The target is a bacterial PIN domain-containing protein.

Target sequence: MNEENRIRLYLDTSIPSAFYDTSKPLRQLITQKWFENDSIFYELFISVITIEEIEKIKNEIKKNNISELVVNHDIKILELSEDSKNLAIEYMNKGAIPKSEPEDAYHIAIAVINDIDALASWNFKHIVSINPIRKIHEINRNNNYTDIEIGSLQIFGGSKYGNI

Starting minibinder: HRERFVLSAPGIDEVEVEIIRDDTGRHVIVIARQPGGEVEIDLRNVRSELVVSILVRSAVKRALDRQGQSAFVPEVLAQL

The predicted pose of the binder on its target:
Amino acid sequence: MNEENRIRLYLDTSIPSAFYDTSKPLRQLITQKWFENDSIFYELFISVITIEEIEKIKNEIKKNNISELVVNHDIKILELSEDSKNLAIEYMNKGAIPKSEPEDAYHIAIAVINDIDALASWNFKHIVSINPIRKIHEINRNNNYTDIEIGSLQIFGGSKYGNI
Amino acid sequence: HRERFVLSAPGIDEVEVEIIRDDTGRHVIVIARQPGGEVEIDLRNVRSELVVSILVRSAVKRALDRQGQSAFVPEVLAQL
Repeated sequence: MNEENRIRLYLDTSIPSAFYDTSKPLRQLITQKWFENDSIFYELFISVITIEEIEKIKNEIKKNNISELVVNHDIKILELSEDSKNLAIEYMNKGAIPKSEPEDAYHIAIAVINDIDALASWNFKHIVSINPIRKIHEINRNNNYTDIEIGSLQIFGGSKYGNI
Repeated sequence: HRERFVLSAPGIDEVEVEIIRDDTGRHVIVIARQPGGEVEIDLRNVRSELVVSILVRSAVKRALDRQGQSAFVPEVLAQL
């Protein structure tokens, strides 16, 4: 039994997708090395939103590979709740996340409602950017939720000193 | 309704897998058993076949991990 609680880390769909994305080989390598060397220091989560996005993948080999990644790294799957839906809608209505990107809003909302400590994403356009992050923190604070740490995968190293 | 099968590899105890469905065919629970104990995962609120597949494989992996048999996970899961 692990005597220390690990940081609870949510991965949006961009993270498992990058593991198998040969079109961006540097991002792929960084992601693969993170799973190899650093993932063991975190309790890992995705959600039913991640699953829905994976189910839309036409390439059955890629779909199966991502499913194996989930099993092999003991990644847990969070459910969608009414509270998560309402928070995601609030993120979009208040302009933190574009209404055209509801999955991005749901990822963050599910993580927040489930008391996840941090969220990792490669989505610099809509998630890992100062304006969305500031608005998300303001909304969370106004609803008395704790703030979630949001960043790219590289900031979630294996030790407090962050070395990879 | 109850579905039961066995997974095995040379050098480990068999893993018995039991998947239970209700009268409507909806999944209820998966149980992965070895002599040293069992792993049980509630499936009642799971609607996705992909999630069920993942959770069945996760139950088997966790059972093997608890017995110090993680090296056999790829071979055993390939039987699913």

All structures and binding changes here are computer predictions, not laboratory measurements.

## Trial 1

Does the binder gain or lose affinity with V51F and D65K? It is predicted to lose a great deal. In the binder's first helix, Phe51 keeps valine's contacts with target Ile51 and Ile77 and adds Val48, while Lys65 turns a like-charge encounter with target Asp74 into a salt bridge. However, binder Ile54 leaves target Val71 and Ile77, which may outweigh those gains. The starting design remains the parent, the best design so far.

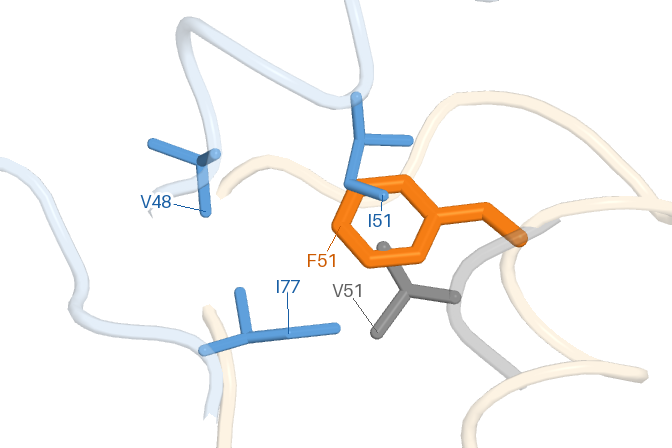
V51F beside target Val48, Ile51 and Ile77, with the old side chain gray, the new one orange and target residues blue. These views use one predicted model apiece and draw its polar contacts as dashes; the text goes by what most predictions agree on, which may be fewer bonds.

## Trial 2

What do V46T and L50D do to binding? They reduce predicted binding. Thr46, in a binder loop, only grazes target Val48. In the first helix, Asp50 still rests against target Glu55, as leucine does, but now brings negative charges together. Repulsion is a plausible cause, though neither substitution is tested alone.

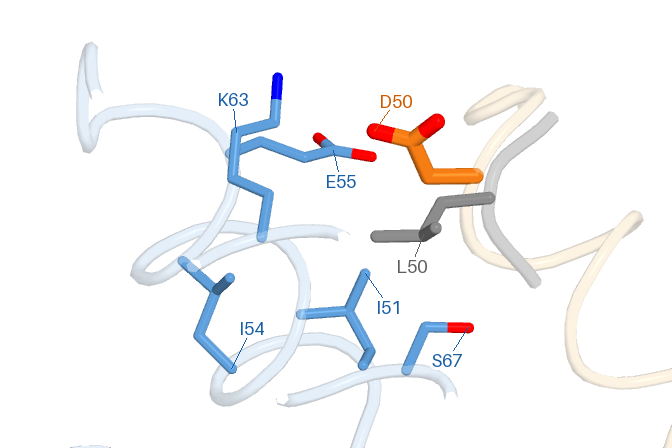
L50D with target Ile54, Glu55 and Lys63.

## Trial 3

Does binding drop with L50M and L77V? No, it holds about steady in the model. Met50 extends leucine's contact with target Glu55 to Ile51, Ile54 and Lys63. In the second helix, Val77 gives up a faint contact with target Val71. The broader packing brings no net benefit, so the parent stays.

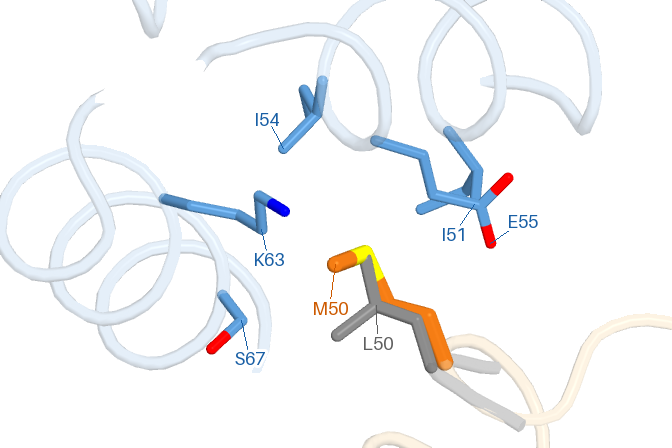
L50M with target Ile51, Ile54, Glu55 and Lys63.

## Trial 4

Is affinity gained or lost with V51Y and A71R? The prediction is a gain. Tyr51 adds target Val48 to the Ile51 and Ile77 contacts of valine, while position 71, in the second helix, has no stable target contact before or after.

An aromatic ring plausibly suits this hydrophobic patch. Yet Phe51 reaches the same residues in trial 1, and binder Ile54 loses the same contacts in both trials, so the difference may lie in the hydroxyl or the accompanying substitutions. Both V51Y and A71R enter the new parent.

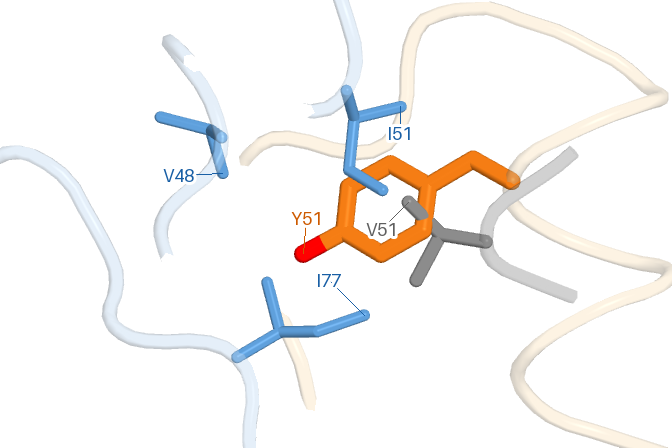
V51Y with target Val48, Ile51 and Ile77.

## Trial 5

How do S48E and S58W affect binding? Predicted binding falls sharply. In the parent, loop residue Ser48 hydrogen-bonds to target Glu55, and Ser58 in the first helix brushes target Val71. The variant cannot be placed reliably, so repulsion from Glu48 and crowding by Trp58 are only possibilities.

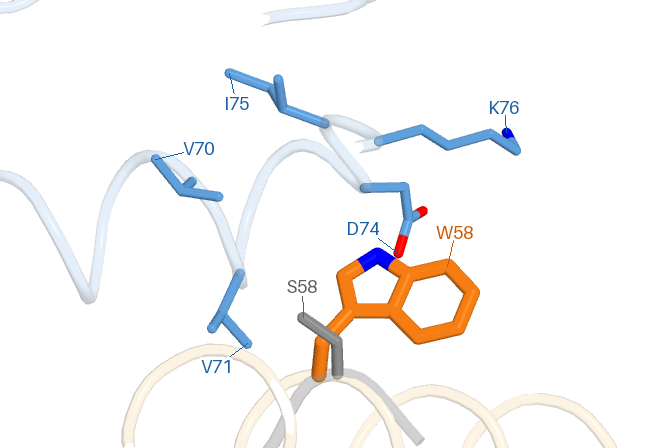
S58W with target Val70, Val71 and Asp74.

## Trial 6

Does N45R weaken binding? No, computed binding is essentially unchanged. Binder Asn45, in the loop, lightly touches target Val48, Glu79 and Leu80, while arginine skims only Leu80. Neither side chain appears to contribute much, and the parent keeps asparagine.

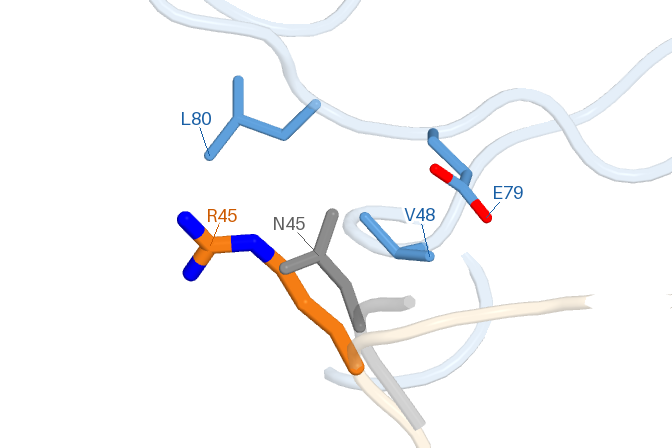
N45R with target Val48, Glu79 and Leu80.

## Trial 7

Does the K61H variant gain or lose affinity? It loses much of its predicted affinity. Lys61, in the first helix, lies against target Val71 and Asn72 and forms a salt bridge with Asp74. The shorter, mostly neutral histidine hardly reaches Val71 and Asn72 and loses the bridge. Binder Arg62 pairs with target Asp74 instead, apparently without compensating.

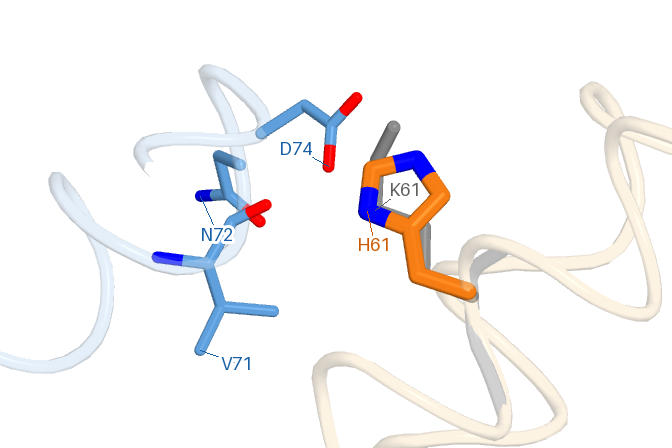
K61H with target Val71, Asn72 and Asp74.

## Trial 8

What follows for binding from R47I and S58N? A large reduction is predicted. In the loop, Arg47 only brushes target Glu52, whereas Ile47 packs against Val48, Ile51 and Glu52. Asn58, like serine, grazes target Val71. Although binder Tyr51 gains a hydrogen bond to target Glu79, binder Lys61 loses its packing against target Val71 and Asn72, which may matter more.

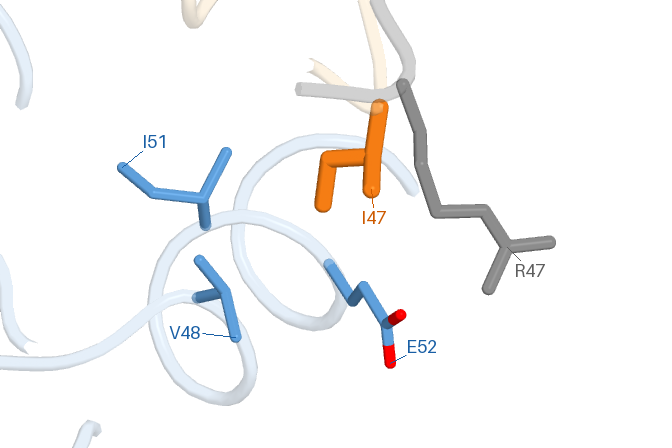
R47I with target Val48, Ile51 and Glu52.

## Trial 9

Does binding fall with R44Q and K61F? Yes, modelled binding falls steeply. Gln44 preserves the loop's backbone hydrogen bond to target Glu79 and adds packing there. Phe61 touches target Asn72 and Asp74, but leaves Val71 and cannot form a salt bridge. That makes K61F the likelier cause, though the pair does not isolate it.

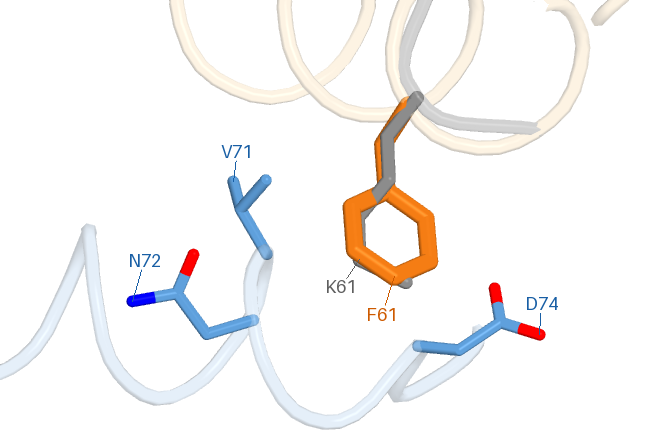
K61F with target Val71, Asn72 and Asp74.

## Trial 10

Do N45D and K61I raise or lower affinity? They greatly lower expected affinity. No dependable binding arrangement emerges, so the new contacts are unknown. Chemically, Ile61 cannot replace lysine's bridge to target Asp74, and Asp45 could put negative charge near target Glu79.

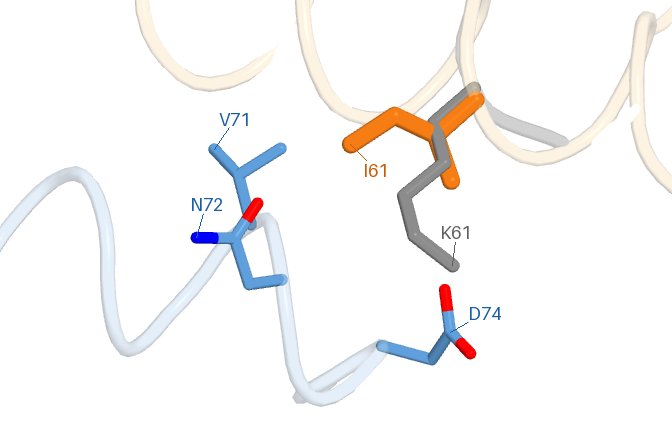
K61I, with the variant overlaid on the parent's pose, beside target Val71, Asn72 and Asp74.

## Trial 11

What does L50P do to binding? It strongly reduces predicted binding. The parent's Leu50 rests against target Ile54 and Glu55, while proline scarcely reaches Glu55. Binder Tyr51 also loses target Ile77. Proline's short reach and constrained backbone may both disturb the fit of this part of the helix.

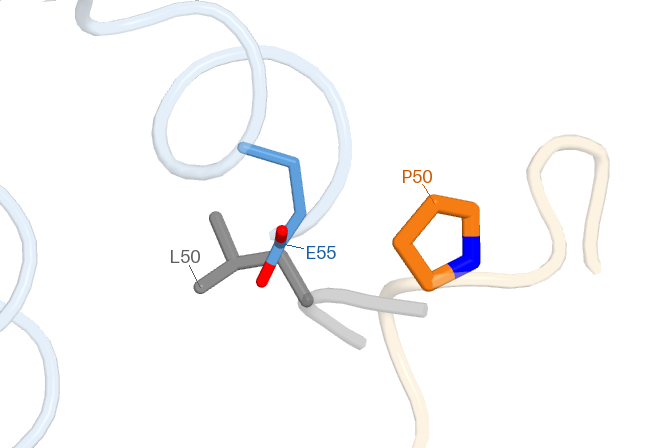
L50P, with the parent overlaid on the new pose, beside target Glu55.

## Trial 12

Does binding drop with K61R? Yes, it drops in the model. Arg61 keeps the packing against target Val71 and Asn72 and adds hydrogen bonds to their backbone, but the salt bridge to target Asp74 passes to binder Arg62. Positive charge alone seems insufficient, and lysine's geometry probably matters too.

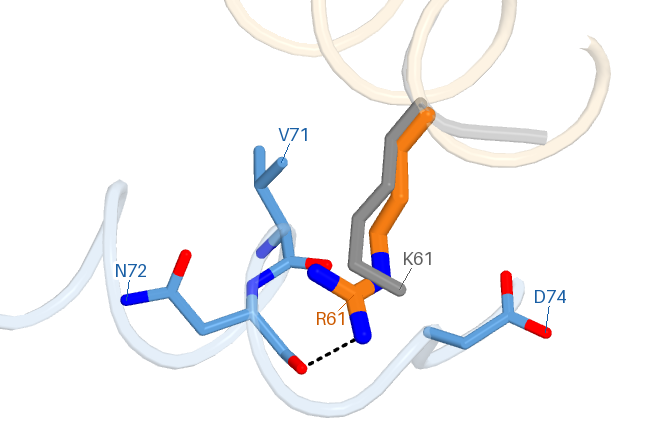
K61R with target Val71, Asn72 and Asp74.

## Trial 13

Is affinity gained or lost with R47T and R57I? A heavy loss is predicted. In the parent, Arg47 skims target Glu52 and Arg57, in the first helix, leans on target Val71. The variant's placement is too uncertain to read contacts from. Removing positive charges near an acidic surface may contribute.

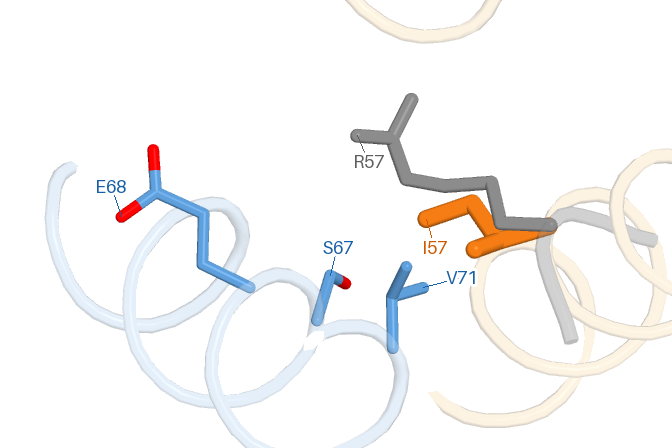
R57I with target Ser67, Glu68 and Val71.

## Trial 14

How does binding respond to S58A with K61R? Computed binding is much reduced. Ala58 keeps serine's faint contact with target Val71, while Arg61 packs against Val71 alone, without lysine's contacts to Asn72 and Asp74. The loss is larger than with K61R alone, suggesting that alanine adds a cost in this setting.

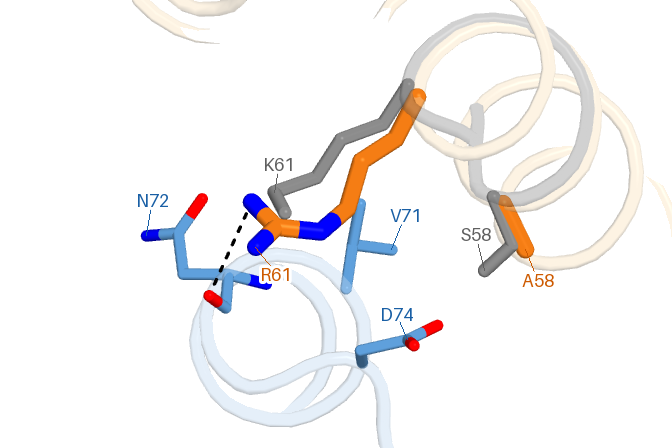
K61R and S58A with target Val71, Asn72 and Asp74.

## Trial 15

Does S58L weaken binding? Yes, predicted binding weakens greatly. Leu58 packs against target Val71, which serine only brushes, so the contacts do not explain the loss. Bulk may be unwelcome, but the result with alanine suggests that serine offers something beyond small size.

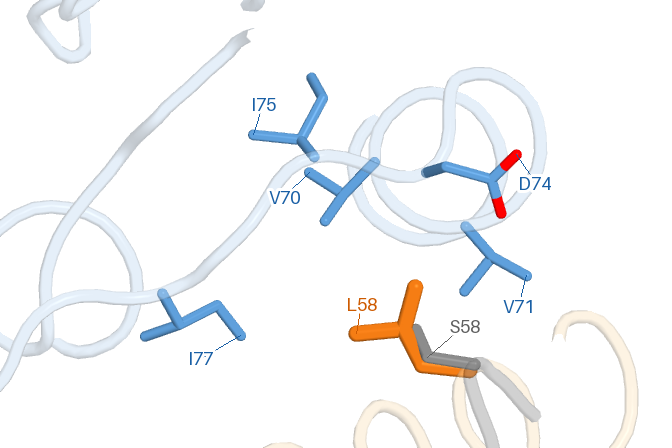
S58L with target Val70, Val71 and Ile77.

## Trial 16

Does the L43R variant gain or lose affinity? It gains predicted affinity. Leu43, in the binder's loop, lies against target Glu79, whereas Arg43 has no stable target contact. Direct contacts therefore do not explain the gain, although longer-range attraction to the acidic surface is possible. The substitution is kept.

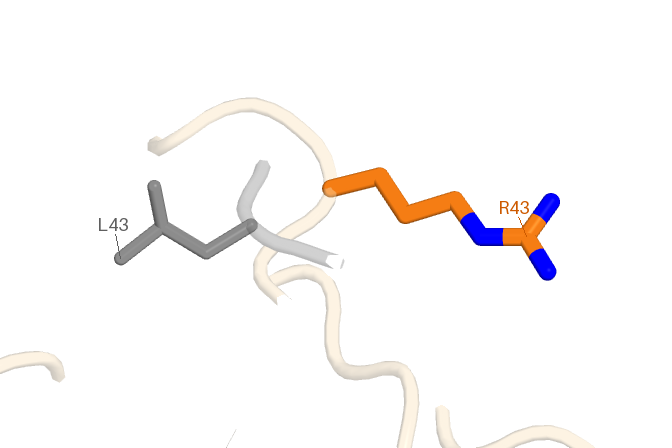
L43R, with the parent overlaid on the new pose and no target residue close enough to draw.

## The final design

The best design carries L43R, V51Y and A71R. It is predicted to bind far better than the start, with a confidently modelled interface.

Final sequence: HRERFVLSAPGIDEVEVEIIRDDTGRHVIVIARQPGGEVEIDRRNVRSELYVSILVRSAVKRALDRQGQSRFVPEVLAQL

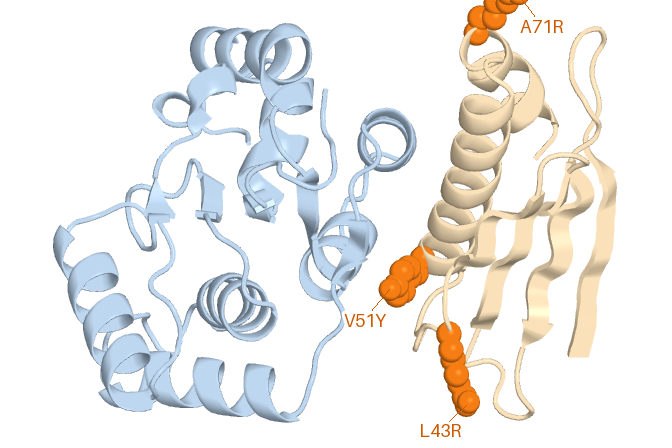
The final complex, with the target pale blue, the binder pale orange and the side chains changed by L43R, V51Y and A71R as orange spheres.

## What this target wants

The predictions favor an interface carried by the binder's first helix and the preceding loop. In the final design, aromatic Tyr51 covers target Val48, Ile51 and Ile77 and hydrogen-bonds to Glu79, though its benefit is never separated from that of Arg71. Binder position 61 favors lysine, which combines packing against target Val71 and Asn72 with a salt bridge to Asp74. Position 50 suits a flexible hydrophobic side chain, leucine or methionine, while binder Ile54 and Arg57 rest against target Ser67 and Val71, respectively.

In the loop, the predictions favor keeping Ser48's hydrogen bond to target Glu55 and placing arginine at 43. They also favor retaining Ser58, Arg47 and Arg57, although those arginines are replaced only in paired substitutions. They disfavor proline at 50, every tested replacement of Lys61 or Ser58 and, more tentatively, acidic side chains near target Glu55 or Glu79.